# Substitutions in a minibinder against archaeal translation initiation factor 1A

The binder covers a surface of strands, loops and the start of a helix on translation initiation factor 1A from unclassified Theionarchaea. This surface mixes arginines with hydrophobic side chains, including a loop tryptophan. All structures and effects reported here come from prediction, not from measurement.

Target sequence, possibly one domain of the protein: MRILAKNRTESDQIGRIRFPKGREVIGRVVQMMGYGKMTVKCTDGKIRLCRIPGRFRNRLWIRVNDMVLVKPWELAEDEKGDIIYRYTRAQSHWLERKKKIRL

Starting binder, three helices and 67 residues: SDEEEIFEEAQREYQEQFQRFLREVREQGGRNYEERLERFNRRFDRFLERNYPRFWRRYILPDLEDD

The predicted pose of the binder on its target:
């Protein structure tokens, strides 16, 4: 075994990446607004006020500059959304390089 | 639970320190925002390691080791 403790491959990281489905979009957290809300600049060019849904309360640690997966609300879909996933730093780098996501 | 309380404490501290960071950035006209943000994030990670070590091991350390 020539590979050090970091023998995980890019394929392992890809296999664990949660990709957008349907109306979901990827975004980058721009600002924390308090009260569990944050603004997110999304890949569709929109800036949304997002919150963490109750089922993820205290399970997602999100800070400014994290990449996240957003599910826009049905009403006010261009302005509001729910955070449903946080990408790790490795996943974020992969998305930027391989999927050419610029946020 | 104790984990939920610690999570909420870490969130409150992050919000307070980030707001102070933003005020400092605005006073300087927003210069070097990305570099200053990276420095702030590293400082906050060290704050978590010192003050909330179990939280840090659960939420911060894995992201650092992914490199």
């Amino acid at each position: 075994m020539r590979i050090l403790a970091k023998n995980r491959t890019e394929s392992d990281q890809i296999g664990r990446i949660r990709f957008p489905k349907g109306r979901e979009v990827i975004g980058r957290v721009v600002q924390m607004m308090g009260y569990g809300k944050m603004t997110v600049k999304c890949t569709d060019g929109k800036i949304r006020l997002c919150r963490i849904p109750g089922r993820f309360r205290n399970r997602l640690w999100i800070r400014v500059n994290d990449m996240v997966l957003v599910k826009p609300w049905e009403l006010a879909e261009d302005e509001k959304g729910d955070i449903i996933y946080r990408y790790t730093r490795a996943q974020s780098h992969w998305l930027e390089r391989k999927k050419k996501i610029r946020l | 639970s104790d984990e939920e309380e610690i999570f909420e404490e870490a969130q409150r501290e992050y919000q307070e320190q980030f707001q102070r960071f933003l005020r400092e950035v605005r006073e300087q006209g927003g210069r070097n925002y990305e570099e200053r943000l990276e420095r702030f994030n590293r400082r906050f990670d060290r704050f978590l390691e010192r003050n909330y070590p179990r939280f840090w091991r659960r939420y911060i350390l894995p992201d650092l080791e992914d490199d």

Each variant is made from, and compared with, the best design so far, called the parent.

## 1. N41D and F55M

According to the structural model, N41D with F55M decreases binding. In helix 2, N41 rests against target R63, whereas D41 only grazes R63 and V64, despite its complementary charge. In helix 3, M55 keeps the phenylalanine's contact with target W61. Binder D63 and D67 lose a hydrogen bond and a salt bridge, respectively, to target R89. The parent is retained.

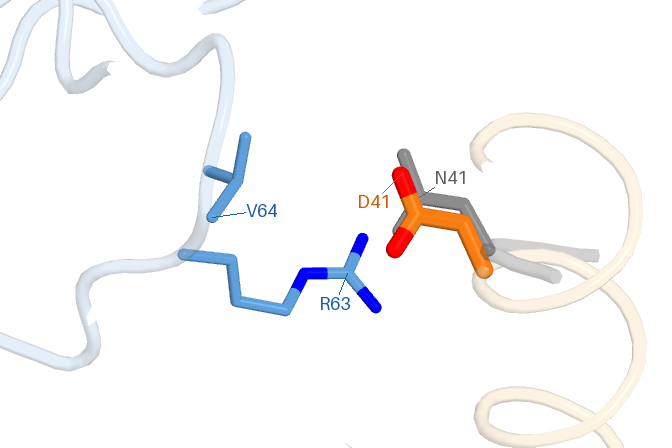
N41D near target R63 and V64, with the old side chain gray, the new one orange and target residues blue. Here and below, any dashes link polar atoms that lie close in one sampled model; only those that persist from model to model count as bonds in the text.

## 2. F7V and N41D

With F7V and N41D, predicted binding weakens sharply. The model cannot place this variant reliably. In the parent, F7 of helix 1 lies across target N58, L60 and W61, a span that valine is probably too short to cover. N41D may also contribute, and neither is kept.

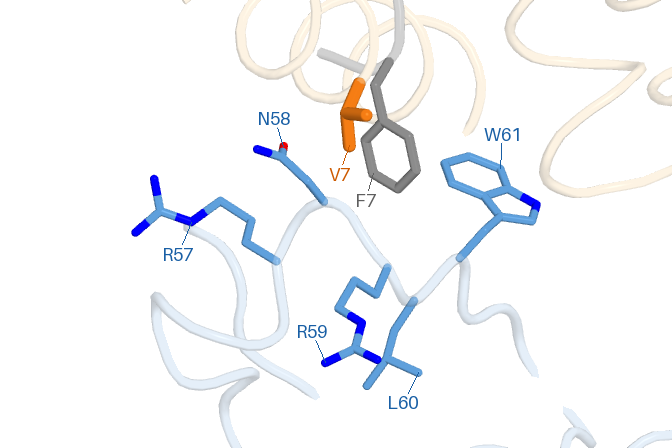
F7V beside target residues R57 to W61.

## 3. L37E and F55Y

The expected effect of L37E and F55Y on affinity is strongly detrimental. No dependable binding mode emerges, and the parent stands. Glutamate puts a charge where L37 of helix 2 meets target V64 and N65, while tyrosine adds a hydroxyl to a ring that contacts target W61. Either could disturb nonpolar packing.

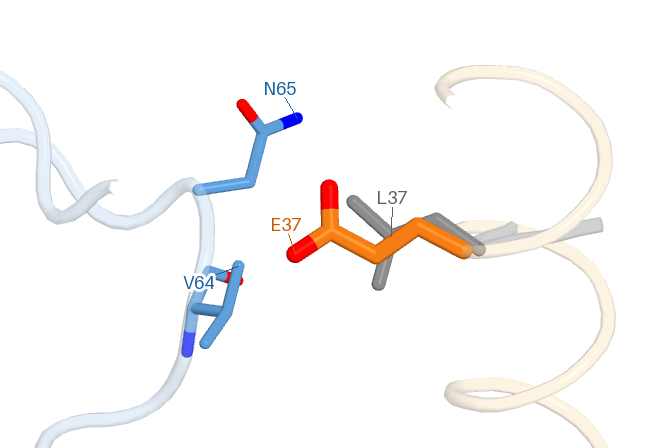
L37E by target V64 and N65, with the variant overlaid on the parent's pose.

## 4. Y14A and F55H

The model indicates that Y14A with F55H greatly decreases binding. The variant's placement is uncertain, and it is dropped. Y14 of helix 1 contacts target M32, W61 and R63 and hydrogen-bonds to the V64 backbone. Alanine lacks both the ring and the hydroxyl, while histidine offers target W61 a more polar neighbor at position 55.

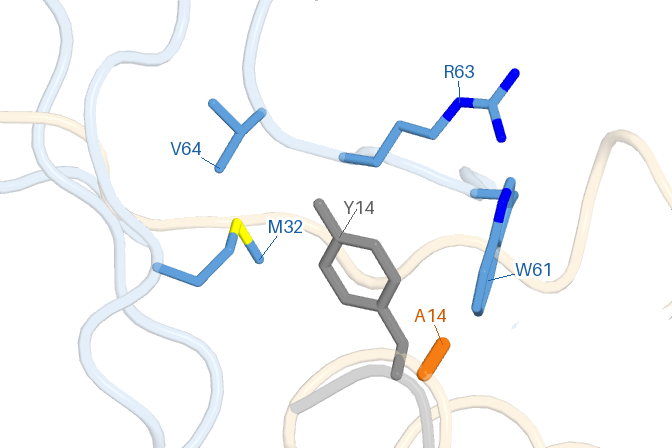
Y14A among target M32, W61, R63 and V64, with the variant overlaid on the parent's pose.

## 5. F44Y and Y59I

With F44Y and Y59I, computed binding weakens. Both positions still contact target W61, but I59 in helix 3 trades the tyrosine's hydrogen bond to the target N58 backbone for packing on target R59. The binder shifts, and its D63 loses a hydrogen bond to target R89. New contacts from binder E38, N41 and L48 apparently do not compensate, so the parent remains.

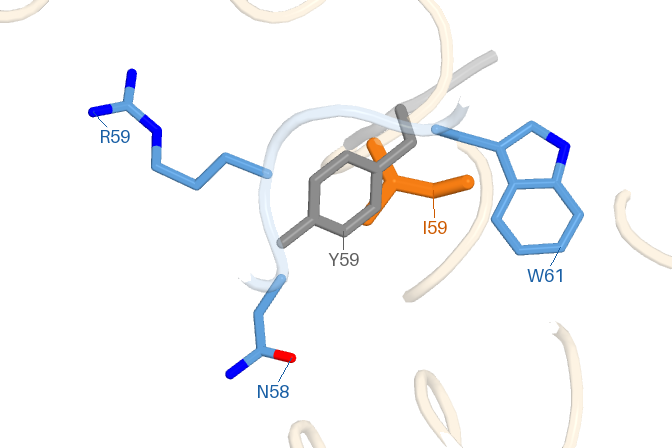
Y59I near target N58, R59 and W61, with the parent overlaid on the new pose.

## 6. E35R and I60V

The predicted effect of E35R and I60V on affinity is beneficial. Position 35 in helix 2 has no persistent target contact before or after, and position 60 in helix 3 only brushes target W61 in both. The gains lie elsewhere: binder N41 hydrogen-bonds to the target V64 backbone, and binder L48 meets W61. This suggests an indirect adjustment of the helices. The variant becomes the parent.

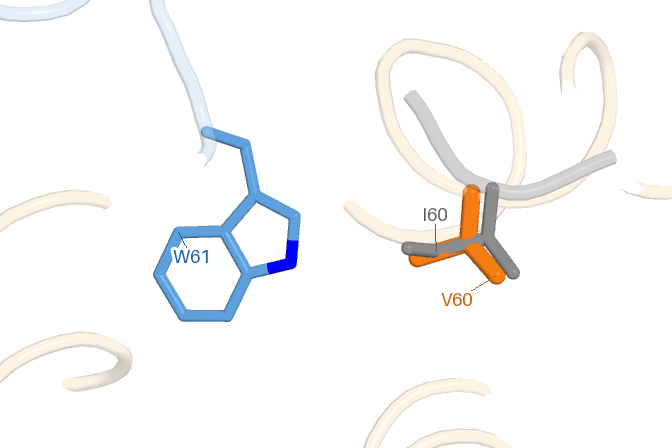
I60V beside target W61.

## 7. F18V and L37A

According to the model, F18V with L37A leaves binding essentially unaffected. In helix 1, V18 keeps target V64 and exchanges Q31 for M32, while A37 keeps target N65 but loses V64. Binder Y14 loses target M32, and binder D63 gains target T88. Smaller nonpolar residues seem tolerated here, but the parent is unchanged.

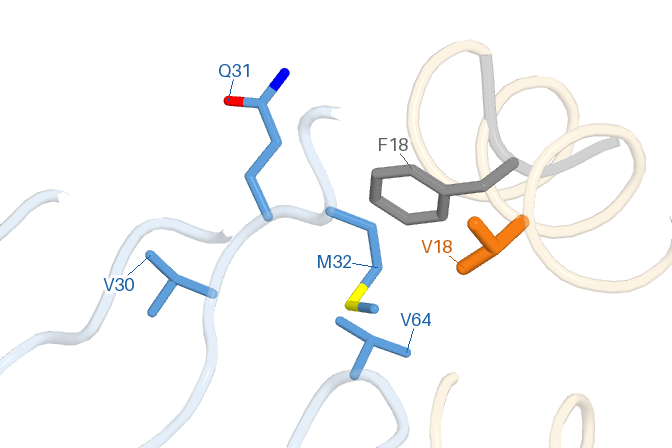
F18V with target V30, Q31, M32 and V64.

## 8. Y14D and D66N

With Y14D and D66N, modelled binding weakens greatly. No reliable complex is found, and both are discarded. Aspartate replaces the broad Y14 ring with a short, charged group, probably a poor partner for target M32 and W61. D66N also removes a charge from the end of helix 3, where the parent touches target A90.

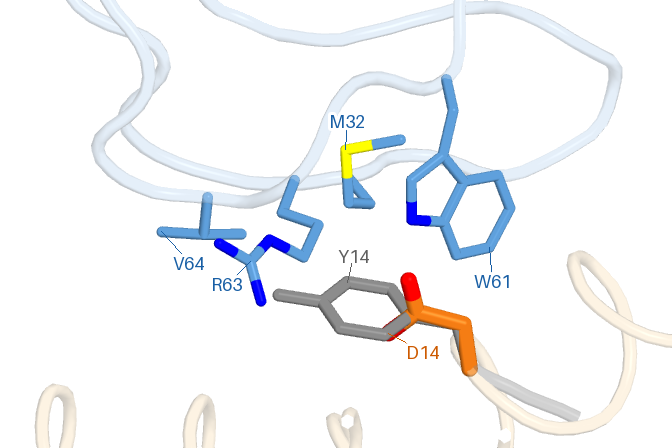
Y14D among target M32, W61, R63 and V64, with the variant overlaid on the parent's pose.

## 9. Y14W and F18M

For Y14W and F18M, the expected effect on affinity is strongly detrimental. W14 still contacts target M32, W61 and R63 but loses the hydrogen bond to the V64 backbone. M18 moves from target Q31 and V64 to M32. Binder E8 gains a hydrogen bond to target N58, but binder F7 and A10 leave W61, and F7 also leaves target L60. The bulkier indole may displace helix 1. The parent stays.

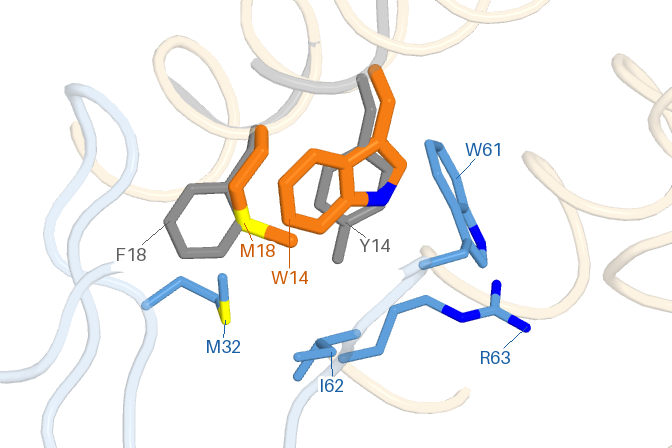
Y14W and F18M near target M32, W61, I62 and R63, with the parent overlaid on the new pose.

## 10. L22I and R26Q

The model finds binding about unchanged by L22I and R26Q. In helix 1, L22 contacts target Q31 and R26 grazes it, whereas neither replacement engages the target consistently. These peripheral contacts appear to matter little, and the parent is kept.

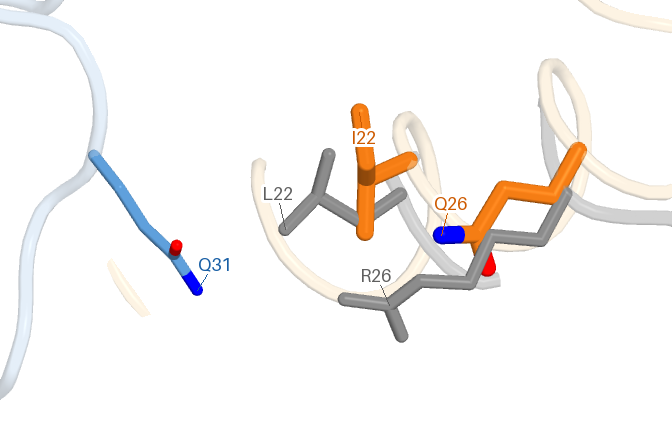
L22I and R26Q near target Q31.

## 11. F7N and F44W

With F7N and F44W, predicted binding falls steeply. N7 hydrogen-bonds to the target R57 backbone but gives up the packing on N58, L60 and W61. W44 in helix 2 and binder Y59 also lose W61, while binder Q15 reaches target G36 and K37. The new polar contacts seem a poor exchange for three aromatic rings around the tryptophan. Neither substitution is adopted.

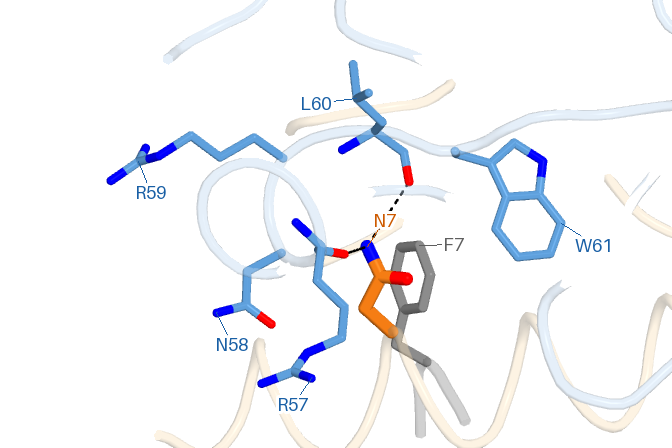
F7N beside target residues R57 to W61.

## 12. E4D and R58K

The computed effect of E4D and R58K on affinity is beneficial. Early in helix 1, E4 merely rests against target N58, whereas the shorter D4 hydrogen-bonds to it. Binder E8 also bonds to N58, and binder F7 and Y59 gain target R59. Binder position 58, in helix 3, has no lasting target contact either way. E4D is thus the likelier cause, though it is not tested alone. Both pass into the new parent.

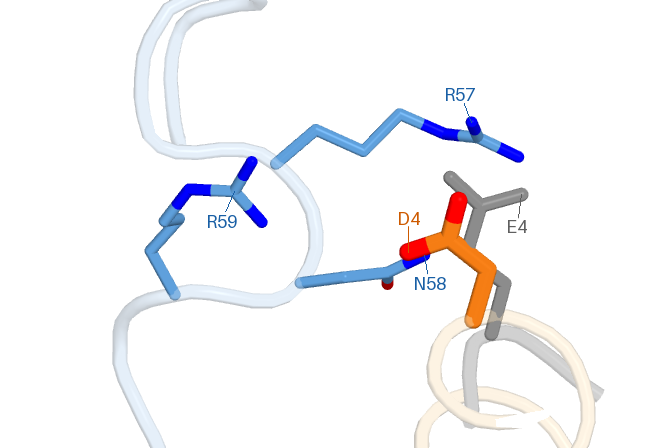
E4D with target R57, N58 and R59.

## 13. Y14F and F55L

According to the model, Y14F with F55L markedly decreases binding. Lacking the hydroxyl, F14 loses the hydrogen bond to target V64 and retains only M32, while L55 disengages from target W61. Binder F7 and L37 also lose contacts, although F18 and D66 each gain one. The hydroxyl may hold the ring in place, but F55L could equally be responsible. The parent stands.

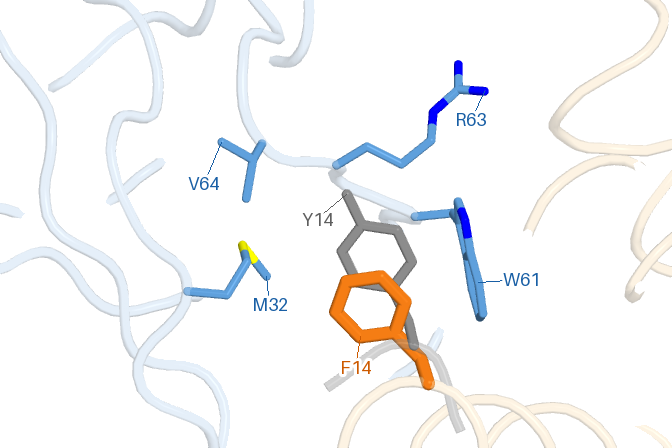
Y14F among target M32, W61, R63 and V64.

## 14. D4S and F55N

With D4S and F55N, expected binding weakens sharply. The model settles on no trustworthy arrangement, and the variant is set aside. Serine may be too short to keep the D4 hydrogen bond to target N58, and asparagine removes a hydrophobic partner of target W61.

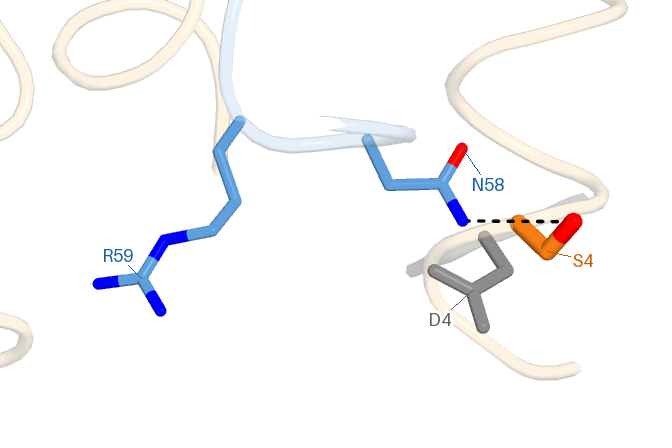
D4S near target N58 and R59.

## 15. D4Q and Q15H

The predicted effect of D4Q and Q15H on affinity is detrimental. Q4 touches target N58 without a hydrogen bond, binder E8 loses its own bond to N58, and binder F7 leaves target R59. In helix 1, Q15 packs against target M32 and hydrogen-bonds to its backbone, whereas H15 only skims M33 and G34. Either loss could account for the result, and the parent remains.

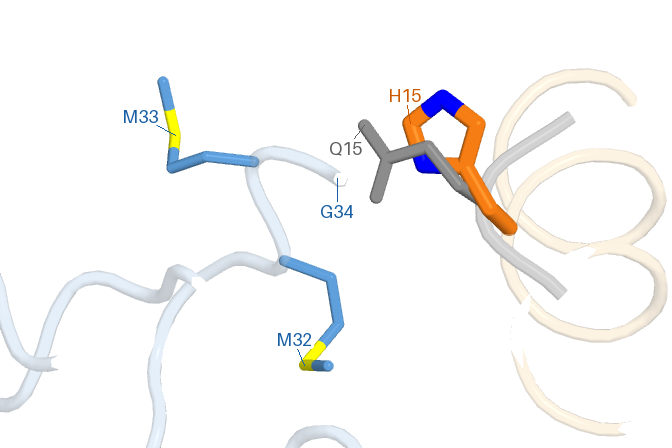
Q15H by target M32, M33 and G34.

## 16. Q15A and D67Q

According to the structural model, Q15A with D67Q increases binding. A15 gives up the hydrogen bond to target M32 and only grazes M32 and G34. However, binder F18 gains target Q31 and M32, and binder Y14 gains target V64, perhaps because alanine lets helix 1 sit closer. At the C-terminus, Q67 lies against target R89, where D67 only brushed A90. Binder D4 loses its hydrogen bond to target N58, and binder D63 loses target T88. Both substitutions are carried forward.

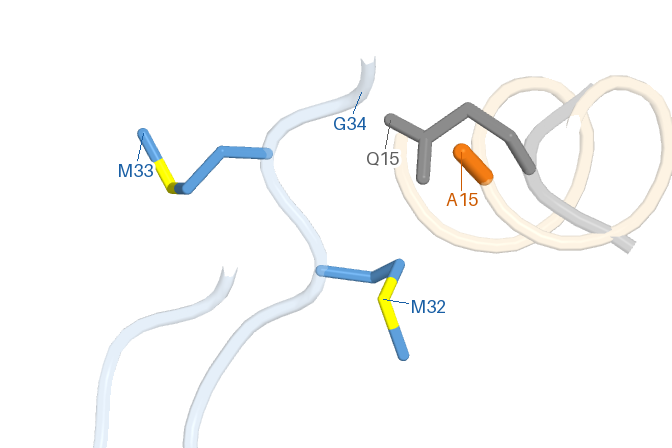
Q15A by target M32, M33 and G34.

## The resulting design

The best design carries E4D, Q15A, E35R, R58K, I60V and D67Q. Its interface is modelled with confidence, and its predicted binding is far better than that of the starting binder.

Final sequence: SDEDEIFEEAQREYAEQFQRFLREVREQGGRNYERRLERFNRRFDRFLERNYPRFWRKYVLPDLEDQ

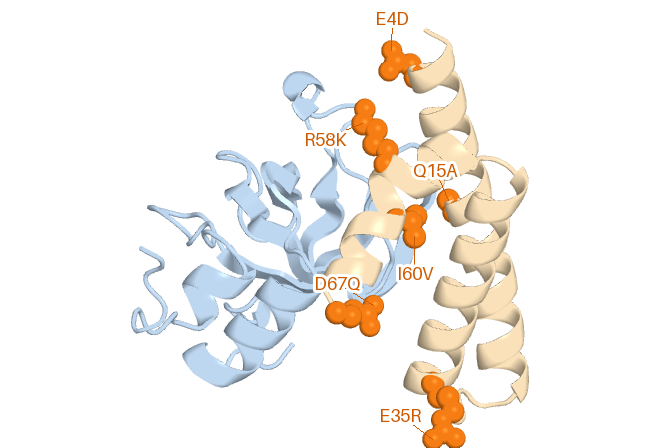
The final complex, with the target pale blue, the binder pale orange and side chains that differ from the start as orange spheres.

## What the predictions favor

The interface centers on target W61, surrounded by binder F7, A10, Q11, Y14, F44, L48, F55 and Y59. The predictions favor phenylalanine at 7, 44 and 55, tyrosine at 59, and tyrosine at 14, where it also hydrogen-bonds to the target V64 backbone. Every variant that alters these aromatics fares worse, although paired substitutions obscure individual contributions.

Around this core, binder E8, D45 and D63 supply acidic partners for target R57, R63 and R86, and neutral N41 bonds to the V64 backbone. Aspartate at 4, alanine at 15 and glutamine at 67 accompany predicted gains, while positions 18 and 37 tolerate smaller nonpolar residues and 22 and 26 appear flexible in identity. The predictions argue against shrinking, enlarging or adding polarity to the rings around W61, and against acidic residues at 14, 37 or 41.